# Reading a Nanobody Interface on a Carrier Protein

The target is a phosphopantetheine-binding protein from Dactylosporangium, one of a family that carries chemical cargo on a flexible arm. The site sets a mixed problem. Oily Met17, Ile46, Leu49 and Leu65 sit among the acids Glu50, Asp53 and Glu56, with the positive Arg20 close by. A binder has to cover the oily surface while answering charges of both signs.

Target sequence: MSVDVERDALREELFAMVSRSTGGALESGESFGVATEFPDTGMTSISYLELIDGLETKYGVVVDLESDGLRLTSIDKVVDFLLEQGVAA

The binder is a nanobody, a single antibody domain that makes contact mostly through three loops, CDR1 to CDR3. Residues are numbered sequentially along each chain, not by an antibody scheme.

Starting binder: QVQLQESGGGLVQAGGSLRLSCKASGITLSDLSTTWYRQAPGKERELVALITRSGYTATVDSVKGRFTISRDNVQNTVYLEMNNLKPEDTAVYYCNARDWLDDEDYWGQGTQVTVSS

The predicted pose of the binder on its target:
Amino acid sequence: MSVDVERDALREELFAMVSRSTGGALESGESFGVATEFPDTGMTSISYLELIDGLETKYGVVVDLESDGLRLTSIDKVVDFLLEQGVAA
Amino acid sequence: QVQLQESGGGLVQAGGSLRLSCKASGITLSDLSTTWYRQAPGKERELVALITRSGYTATVDSVKGRFTISRDNVQNTVYLEMNNLKPEDTAVYYCNARDWLDDEDYWGQGTQVTVSS
Repeated sequence: MSVDVERDALREELFAMVSRSTGGALESGESFGVATEFPDTGMTSISYLELIDGLETKYGVVVDLESDGLRLTSIDKVVDFLLEQGVAA
Repeated sequence: QVQLQESGGGLVQAGGSLRLSCKASGITLSDLSTTWYRQAPGKERELVALITRSGYTATVDSVKGRFTISRDNVQNTVYLEMNNLKPEDTAVYYCNARDWLDDEDYWGQGTQVTVSS
């Protein structure tokens, strides 16, 4: 119950953040879902850094791109990272 | 009241250099990410460079190696150093500060950069 609801809430927030970071170019849908890898979408390095900055600011987490970057490449991977950090929606 | 003021634009010959400044009041830029955008006549506004709150930087491929973004926390100012300028860099340059907590974007008025061949 609470874990599934929390994951869905985080997914929704992250889709909104990705939309904001990409200027509306990436929206949830058939071509961009929770498992879609960001590099496969054409997301720019600037948009990715905006997303990472938003994660740190909104959720109070610390991201070290050298050690964490491979785990932050899709919506669901970011959800997993946030849950490991103790983040609640 | 929040204000961002760009300066440092002008007319420069190809191969030349300019440094743009974005001075803020009413907000602290070291608490926010700051992005430089540019818009050429008849084109959409495009991202150029970003500096995050924590100091990570990125630039778009078309300016990589020529443009550098930096921040002076004492002066509450973000800079865009532009070297080896090309006519295609001609645009109005805007700074933007993004507050993820408030969903607020703050924009400056823009500064014109014109690169003659």

At the start, the binder's Leu47, Leu50 and Ala58 cover the target's Ile46, while Trp100 lies over Met17, Arg20, Gly54 and Thr57. Structures and outcomes alike are computed, not measured. Each step tries its swaps on the baseline, the best design so far.

## Step 1: Positions 52 and 99

The swaps are alanine in place of Thr52 (CDR2) and glutamate in place of Asp99 (CDR3). Together they are predicted to render the binder less sticky toward the target, so the baseline stays. Thr52 packs against the target's Asp53, and Asp99 only grazes Arg20. The variant's predicted pose is too uncertain to read new contacts. Alanine is smaller and lacks threonine's hydroxyl, which may weaken the contact with Asp53, but the pair can't be separated.

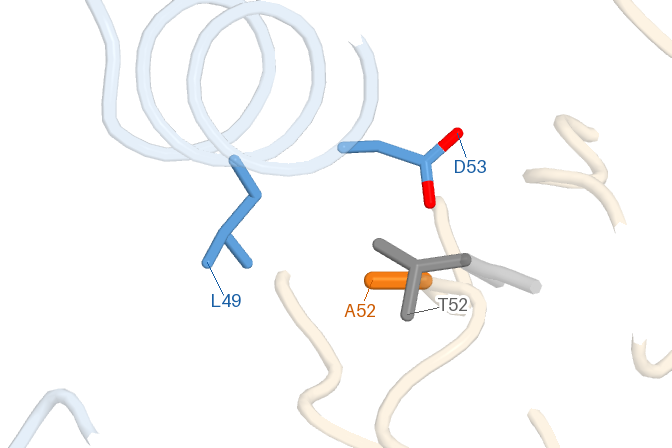
Alanine in place of the binder's Thr52, near the target's Leu49 and Asp53; the old side chain is gray, the new one orange and the target's residues blue. Only one of the repeated predictions is pictured each time, with dashes for its possible hydrogen bonds; the discussion ignores those that don't recur across predictions.

## Step 2: Positions 57 and 103

Here tyrosine takes the place of Thr57 (CDR2) and glutamine the place of Asp103 (CDR3). By prediction, the pair seems to leave affinity about intact, and the baseline stays. Residue 57 merely brushes the target's Leu49 before and after. Asp103 forms a salt bridge with the target's Arg20; Gln103, which is uncharged, packs against it instead. Perhaps the lost charge pair matters little because the binder's Asp105 also bridges to Arg20.

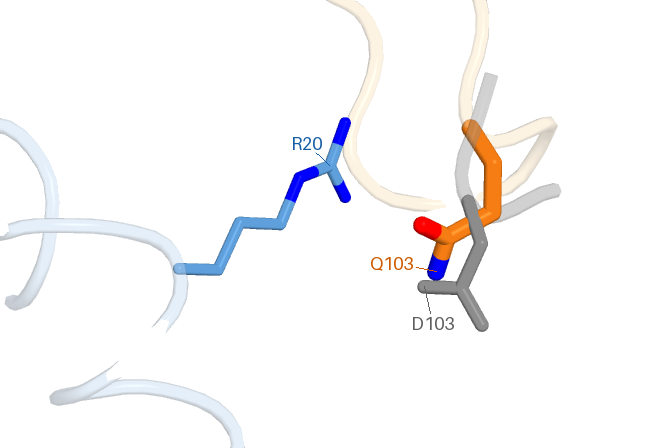
Glutamine in place of the binder's Asp103, beside the target's Arg20.

## Step 3: Positions 58 and 98

The swaps are leucine in place of Ala58 (CDR2) and glycine in place of Arg98 (CDR3). Think of them together as a severe downgrade to predicted binding; the baseline stays. Ala58 packs on the target's Ile46. Arg98 does more: it packs on Arg20, hydrogen-bonds to that residue's backbone and forms a salt bridge with Glu50, despite sitting near Arg20's like charge. The new pose is unreliable, but glycine has no side chain to make any of those contacts, a likely part of the loss. Leucine's share is unknown.

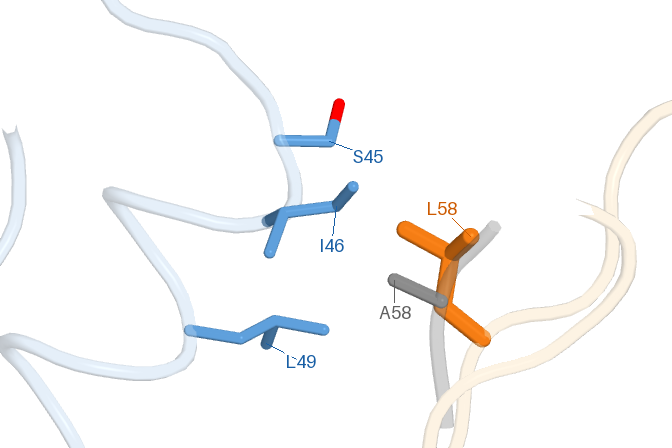
Leucine in place of the binder's Ala58, near the target's Ser45, Ile46 and Leu49.

## Step 4: Positions 59 and 104

Serine replaces Thr59 (CDR2), and tryptophan replaces Glu104 (CDR3). The pair is predicted to render the binder neither noticeably more nor less sticky toward the target, and the baseline stays. Residue 59 only skims the target's Ile46 in both versions. Glu104 hydrogen-bonds to the target's Arg20 through its own backbone, a bond that is lost when Trp104 settles for a glancing touch. The contacts don't show why that loss costs so little.

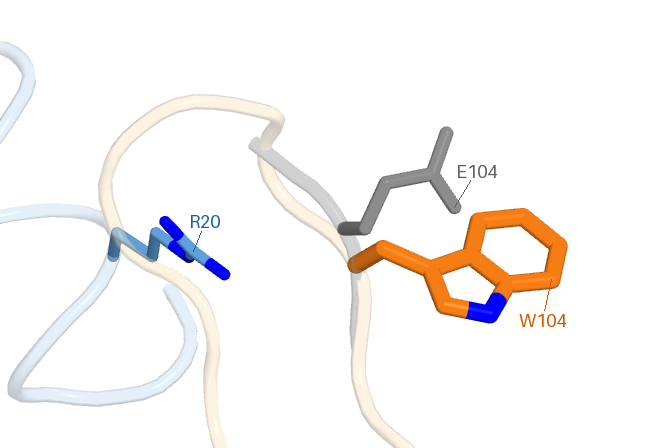
Tryptophan in place of the binder's Glu104, beside the target's Arg20.

## Step 5: Positions 33 and 58

Now arginine takes the place of Ser33 (CDR1) and aspartate the place of Ala58 (CDR2). By prediction, the pair seems to enhance affinity greatly, and this design becomes the baseline. Ser33 hydrogen-bonds to the target's Asp53; Arg33 packs on Asp53 and Glu50 and forms a salt bridge with Glu50. Asp58 still packs on Ile46 and adds a hydrogen bond to Ser45. Elsewhere, the binder's Thr35 loses its bond to Glu50 and Arg53 its bond to Thr57. A positive charge facing two acids probably helps, though the two swaps share the credit.

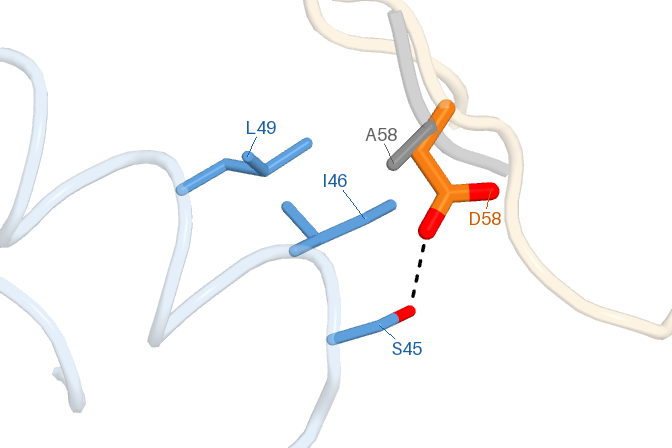
Aspartate in place of the binder's Ala58, near the target's Ser45, Ile46 and Leu49.

## Step 6: Positions 54 and 101

The swaps are arginine in place of Ser54 (CDR2) and arginine in place of Leu101 (CDR3). Think of the pair as an upgrade to predicted binding, and as the new baseline. Ser54 hydrogen-bonds to the target's Glu56; Arg54 forms a salt bridge there and also bonds to the backbone of Val63. Residue 101 packs on Thr57 either way, while the binder's Arg98 stops packing on Glu50. The new charge pair with Glu56 is a plausible source of the gain, but the swaps were not tested apart.

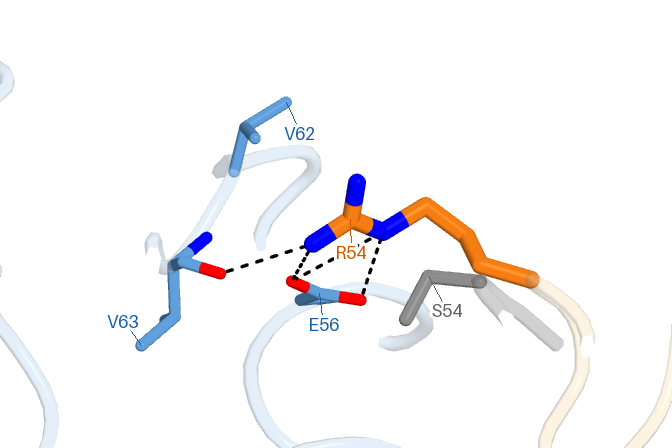
Arginine in place of the binder's Ser54, near the target's Glu56, Val62 and Val63.

## Step 7: Positions 33 and 100

Serine replaces Arg33, and phenylalanine replaces Trp100 (CDR3). Together they are predicted to render the binder less sticky toward the target, so the baseline stays. Ser33 recovers its hydrogen bond to Asp53 but gives up the salt bridge with Glu50. Phe100 keeps most of tryptophan's packing, gaining the target's Ser21 and losing Thr57. The binder's Arg53 gains a salt bridge with Asp53, while its Asp103 loses the one with Arg20. Losing the positive charge at 33 may account for some of the drop.

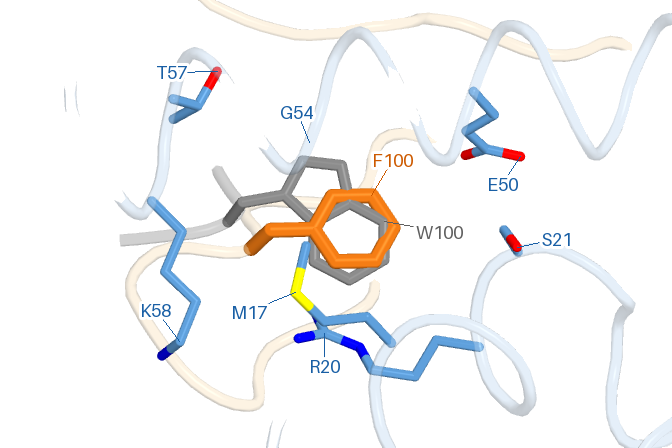
Phenylalanine in place of the binder's Trp100, near the target's Met17, Arg20, Ser21, Glu50, Gly54, Thr57 and Lys58.

## Step 8: Positions 98 and 103

Here lysine takes the place of Arg98 and asparagine the place of Asp103. By prediction, the pair seems to diminish affinity severely, and the baseline stays. Lys98 keeps the salt bridge with the target's Glu50 and the uneasy closeness to Arg20, but loses both the packing on Arg20 and the hydrogen bond to its backbone. Asn103 exchanges a salt bridge with Arg20 for a hydrogen bond and packing. Keeping the charge at 98 evidently isn't enough here, yet these changes look modest beside so large a drop.

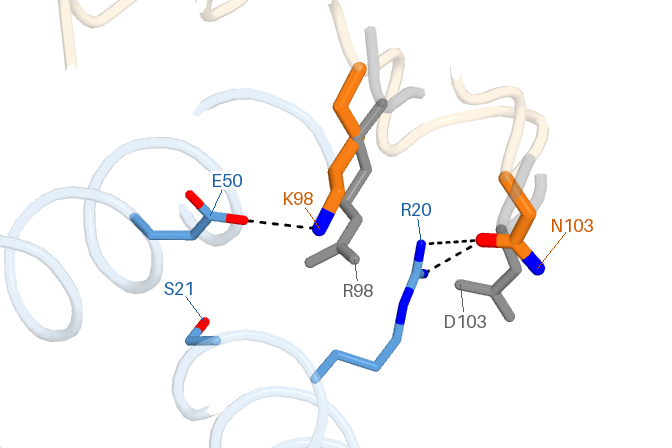
Lysine in place of the binder's Arg98 and asparagine in place of its Asp103, near the target's Arg20, Ser21 and Glu50.

## Step 9: Positions 50 and 99

The swaps are aspartate in place of Leu50 (CDR2) and serine in place of Asp99. Think of the pair as a severe downgrade to predicted binding; the baseline stays. Leu50 packs on the target's Ile46, Leu49 and Glu50, whereas Asp99 barely reaches Thr57. No trustworthy pose emerges for the variant. A likely reason is that aspartate puts a negative charge where the target offers oily side chains and an acid.

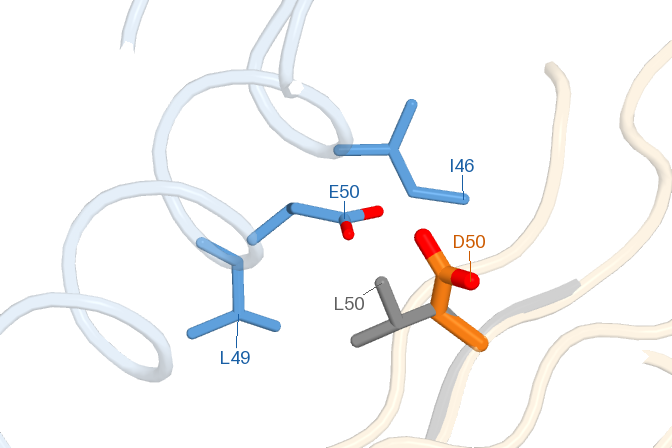
Aspartate in place of the binder's Leu50, laid onto the earlier design's pose, near the target's Ile46, Leu49 and Glu50.

## Step 10: Positions 56 and 98

Arginine replaces Tyr56 (CDR2), and tyrosine replaces Arg98. Together they are predicted to render the binder stickier toward the target, and this design becomes the baseline. Tyr56 packs on the target's Leu49 and Leu65; Arg56 keeps Leu65, forms a salt bridge with Glu56 and hydrogen-bonds to the backbone of Val63. Tyr98 packs on Arg20 but gives up arginine's salt bridge with Glu50.

Nearby, the binder's Arg53 trades its salt bridge with Glu56 for a hydrogen bond to Thr57, Val60 begins packing on Ile46, and Asp103 loses its salt bridge with Arg20. Arg33 now sits near Arg20's like charge. The new charge pair at 56 may help, but the two swaps arrived together.

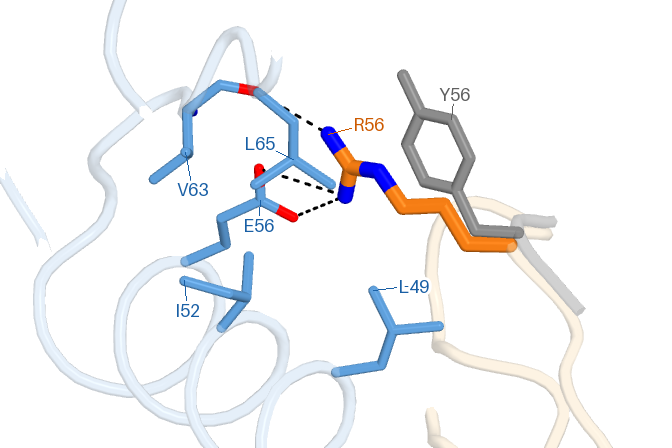
Arginine in place of the binder's Tyr56, near the target's Leu49, Ile52, Glu56, Val63 and Leu65.

## Step 11: Positions 33 and 54

Now tyrosine takes the place of Arg33 and phenylalanine the place of Arg54. By prediction, the pair seems to diminish affinity severely, and the baseline stays. Tyr33 still packs on the target's Glu50 and Asp53, but the salt bridge with Glu50 is gone. Arg54, which in this baseline only grazes Asp53, Glu56 and Val62, gives way to a phenylalanine that packs on Glu56. The binder's Asp58 also loses its hydrogen bond to Ile46's backbone. Uncharged rings beside acids are probably a poor trade for arginine.

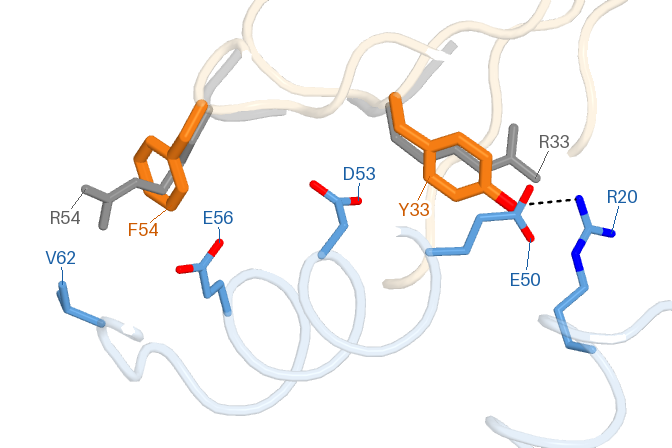
Tyrosine in place of the binder's Arg33 and phenylalanine in place of its Arg54, near the target's Arg20, Glu50, Asp53, Glu56 and Val62.

## Step 12: Positions 33 and 100

The swaps are asparagine in place of Arg33 and asparagine in place of Trp100. Think of the pair as a severe downgrade to predicted binding; the baseline stays. Asn33 hydrogen-bonds to the target's Asp53 but can't replace the salt bridge with Glu50. Trp100 packs broadly, from Met17 to Thr57, and hydrogen-bonds to Asp53; Asn100 keeps just a hydrogen bond to Glu50's backbone. The binder's Leu50 and Thr52 also come off Leu49. The loss of a large aromatic surface likely weighs heavily.

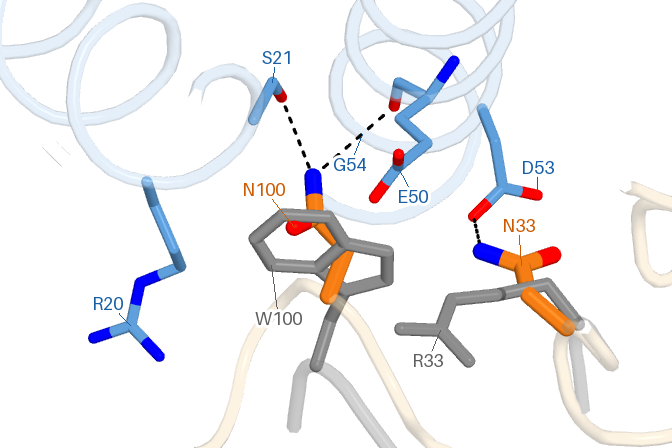
Asparagine in place of the binder's Trp100 and Arg33, with the old binder laid onto the new pose, near the target's Arg20, Ser21, Glu50, Asp53 and Gly54.

## Step 13: Positions 53 and 100

Aspartate replaces Arg53 (CDR2), and asparagine replaces Trp100. Together they are predicted to render the binder far less sticky toward the target, so the baseline stays. The binder's new Asp53 keeps a backbone hydrogen bond to the target's own Asp53, but its side chain sits near the like charges of that residue and Glu56. Asn100 hydrogen-bonds to the target's Asp53 and Thr57 yet packs only on Gly54. The binder's Arg33 gains a salt bridge with Asp53. Repulsion between acids and the missing aromatic bulk could both contribute.

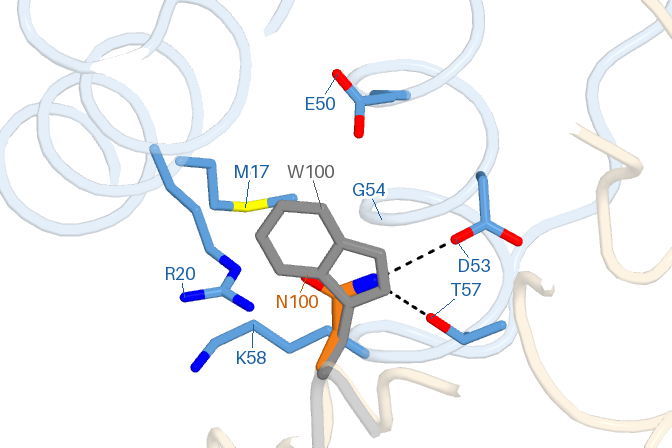
Asparagine in place of the binder's Trp100, near the target's Met17, Arg20, Glu50, Asp53, Gly54, Thr57 and Lys58.

## Step 14: Positions 96 and 98

Here tyrosine takes the place of Asn96 (CDR3) and aspartate the place of Tyr98. By prediction, the pair seems to diminish affinity severely, and the baseline stays. Asn96 only brushes the target's Arg20, while Tyr98 packs on it. An acid near Arg20 sounds attractive on charge alone, but aspartate is small and lacks tyrosine's ring, which may matter more. The variant's pose is too uncertain to settle the point.

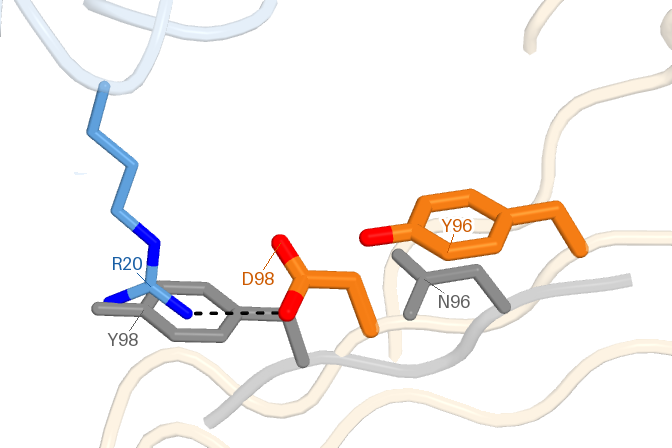
Aspartate in place of the binder's Tyr98 and tyrosine in place of its Asn96, beside the target's Arg20.

## Step 15: Positions 98 and 101

The swaps are arginine in place of Tyr98 and proline in place of Arg101. Think of the pair as a severe downgrade to predicted binding; the baseline stays. Arg98 regains its salt bridge with the target's Glu50 and its hydrogen bond to Arg20's backbone, along with the like charge near Arg20. Pro101 still packs on Thr57. The binder's Asp103 even recovers its salt bridge with Arg20, while Leu50 stops packing on Glu50 and Thr52 on Leu49. These contacts don't explain so large a drop.

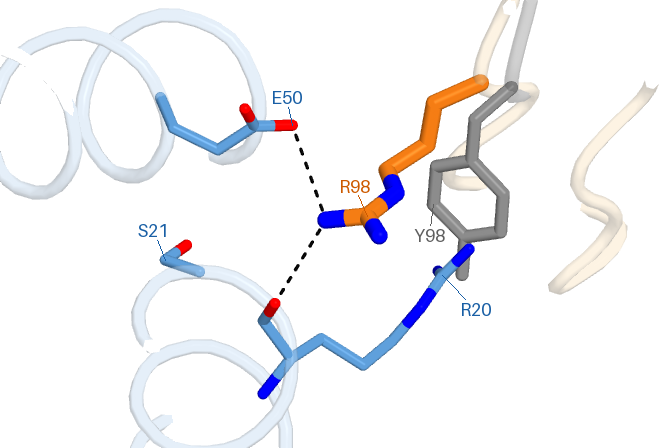
Arginine in place of the binder's Tyr98, near the target's Arg20, Ser21 and Glu50.

## Step 16: Positions 33 and 54

Serine replaces both Arg33 and Arg54. Together these swaps are predicted to render the binder far less sticky toward the target, so the baseline stays. Ser33 only grazes the target's Glu50 and Asp53, and the salt bridge with Glu50 disappears. Residue 54 makes glancing contact before and after. The binder's Trp100 loses its hydrogen bond to Asp53, and Asp58 its bond to Ile46's backbone. Serine is probably too small, and lacks the charge, to do arginine's work at 33.

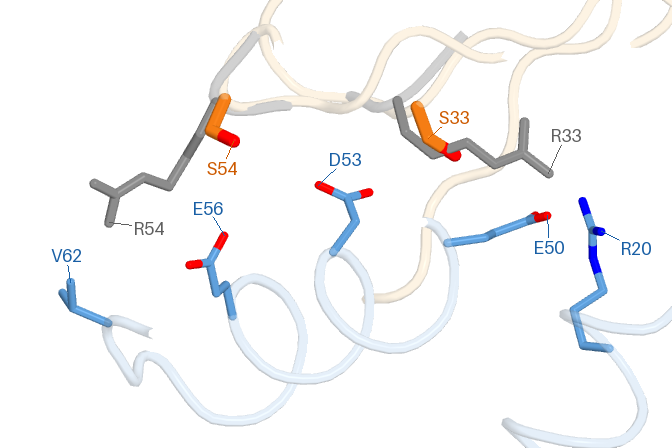
Serine in place of the binder's Arg33 and Arg54, near the target's Arg20, Glu50, Asp53, Glu56 and Val62.

## Step 17: Positions 58 and 98

Now serine takes the place of Asp58 and isoleucine the place of Tyr98. By prediction, the pair seems to diminish affinity severely, and the baseline stays. Asp58 hydrogen-bonds to the target's Ser45 and to the backbone of Ile46, and packs on Ile46 and Leu49; Ser58 only skims all three. Ile98 still packs on Arg20. The binder's Trp100 loses its contacts with Asp53, while Asp103 regains a salt bridge with Arg20. Serine's smaller, uncharged side chain may explain the weaker hold at 58.

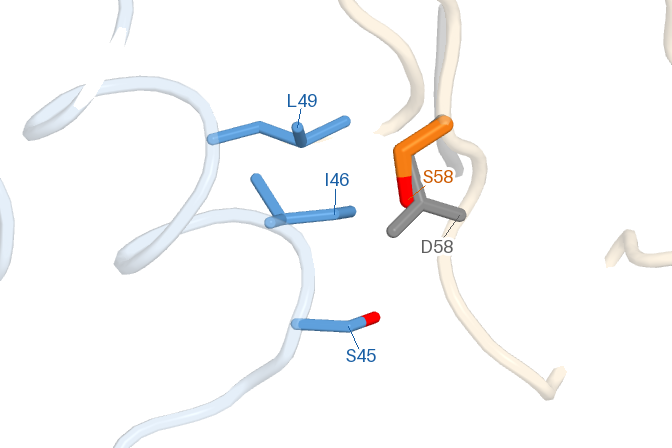
Serine in place of the binder's Asp58, near the target's Ser45, Ile46 and Leu49.

## Step 18: Positions 50 and 54

The swaps are phenylalanine in place of Leu50 and phenylalanine in place of Arg54. Think of the pair as a severe downgrade to predicted binding; the baseline stays. Leu50 packs on the target's Ile46, Leu49 and Glu50, and Arg54 grazes its surroundings. With no dependable pose, the new contacts can't be read. Phenylalanine is oily like leucine but larger, so it may simply fit less well at 50.

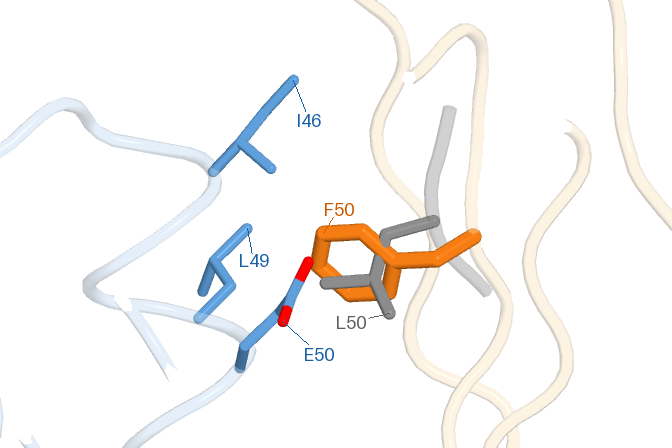
Phenylalanine in place of the binder's Leu50, near the target's Ile46, Leu49 and Glu50.

## The best design and what this target wants

The best design is the one from Step 10, predicted to bind far better than the start. It carries Arg33, Arg54, Arg56, Asp58, Tyr98 and Arg101.

Final binder: QVQLQESGGGLVQAGGSLRLSCKASGITLSDLRTTWYRQAPGKERELVALITRRGRTDTVDSVKGRFTISRDNVQNTVYLEMNNLKPEDTAVYYCNAYDWRDDEDYWGQGTQVTVSS

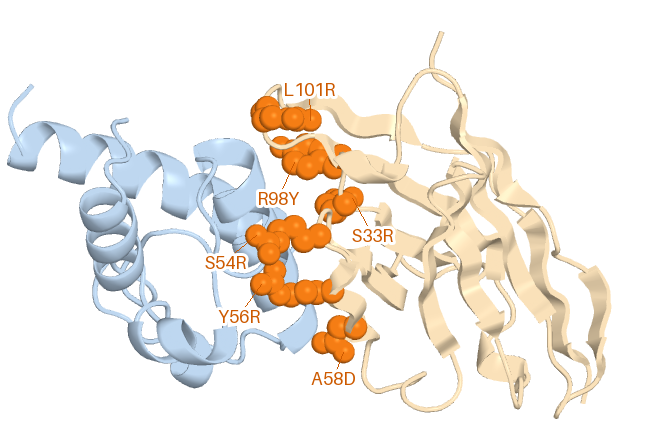
The whole final complex, with the target pale blue, the binder pale orange and the side chains that differ from the start shown as orange spheres.

The predictions favor a binder that pairs oily contact with well-placed charge. Since every step changed two residues, each lesson about a single position is provisional.

Position 33 favors arginine, which reaches the target's Glu50 and Asp53; serine, tyrosine and asparagine all appear in weaker pairs. Position 56 also suits arginine, which meets Glu56 and Leu65, though no other replacement was tried. At 53, arginine is the safer choice, since aspartate brings like charges together. Arginine at 54 entered with a gain, but it only grazes the target in the final design, so its value is less clear.

Position 50 wants an oily side chain of leucine's size: aspartate and phenylalanine both belong to pairs that fare far worse. Position 58 favors aspartate, which bonds to Ser45 and the backbone of Ile46, over leucine or serine. Position 100 wants tryptophan's broad aromatic surface; phenylalanine comes with a loss, and asparagine with larger ones.

Facing Arg20, tyrosine at 98 belongs to the best design, while glycine, lysine, aspartate and isoleucine all appear in pairs that fall sharply. Arginine served there earlier, and its later failure came alongside proline at 101. The acid at 103 seems dispensable, as its salt bridge is absent from the best design; Asp105 keeps its own, though it was never tested.

Above all, avoid placing acids beside the target's acids, trimming the large aromatic at 100, or judging a swap by its contact list alone.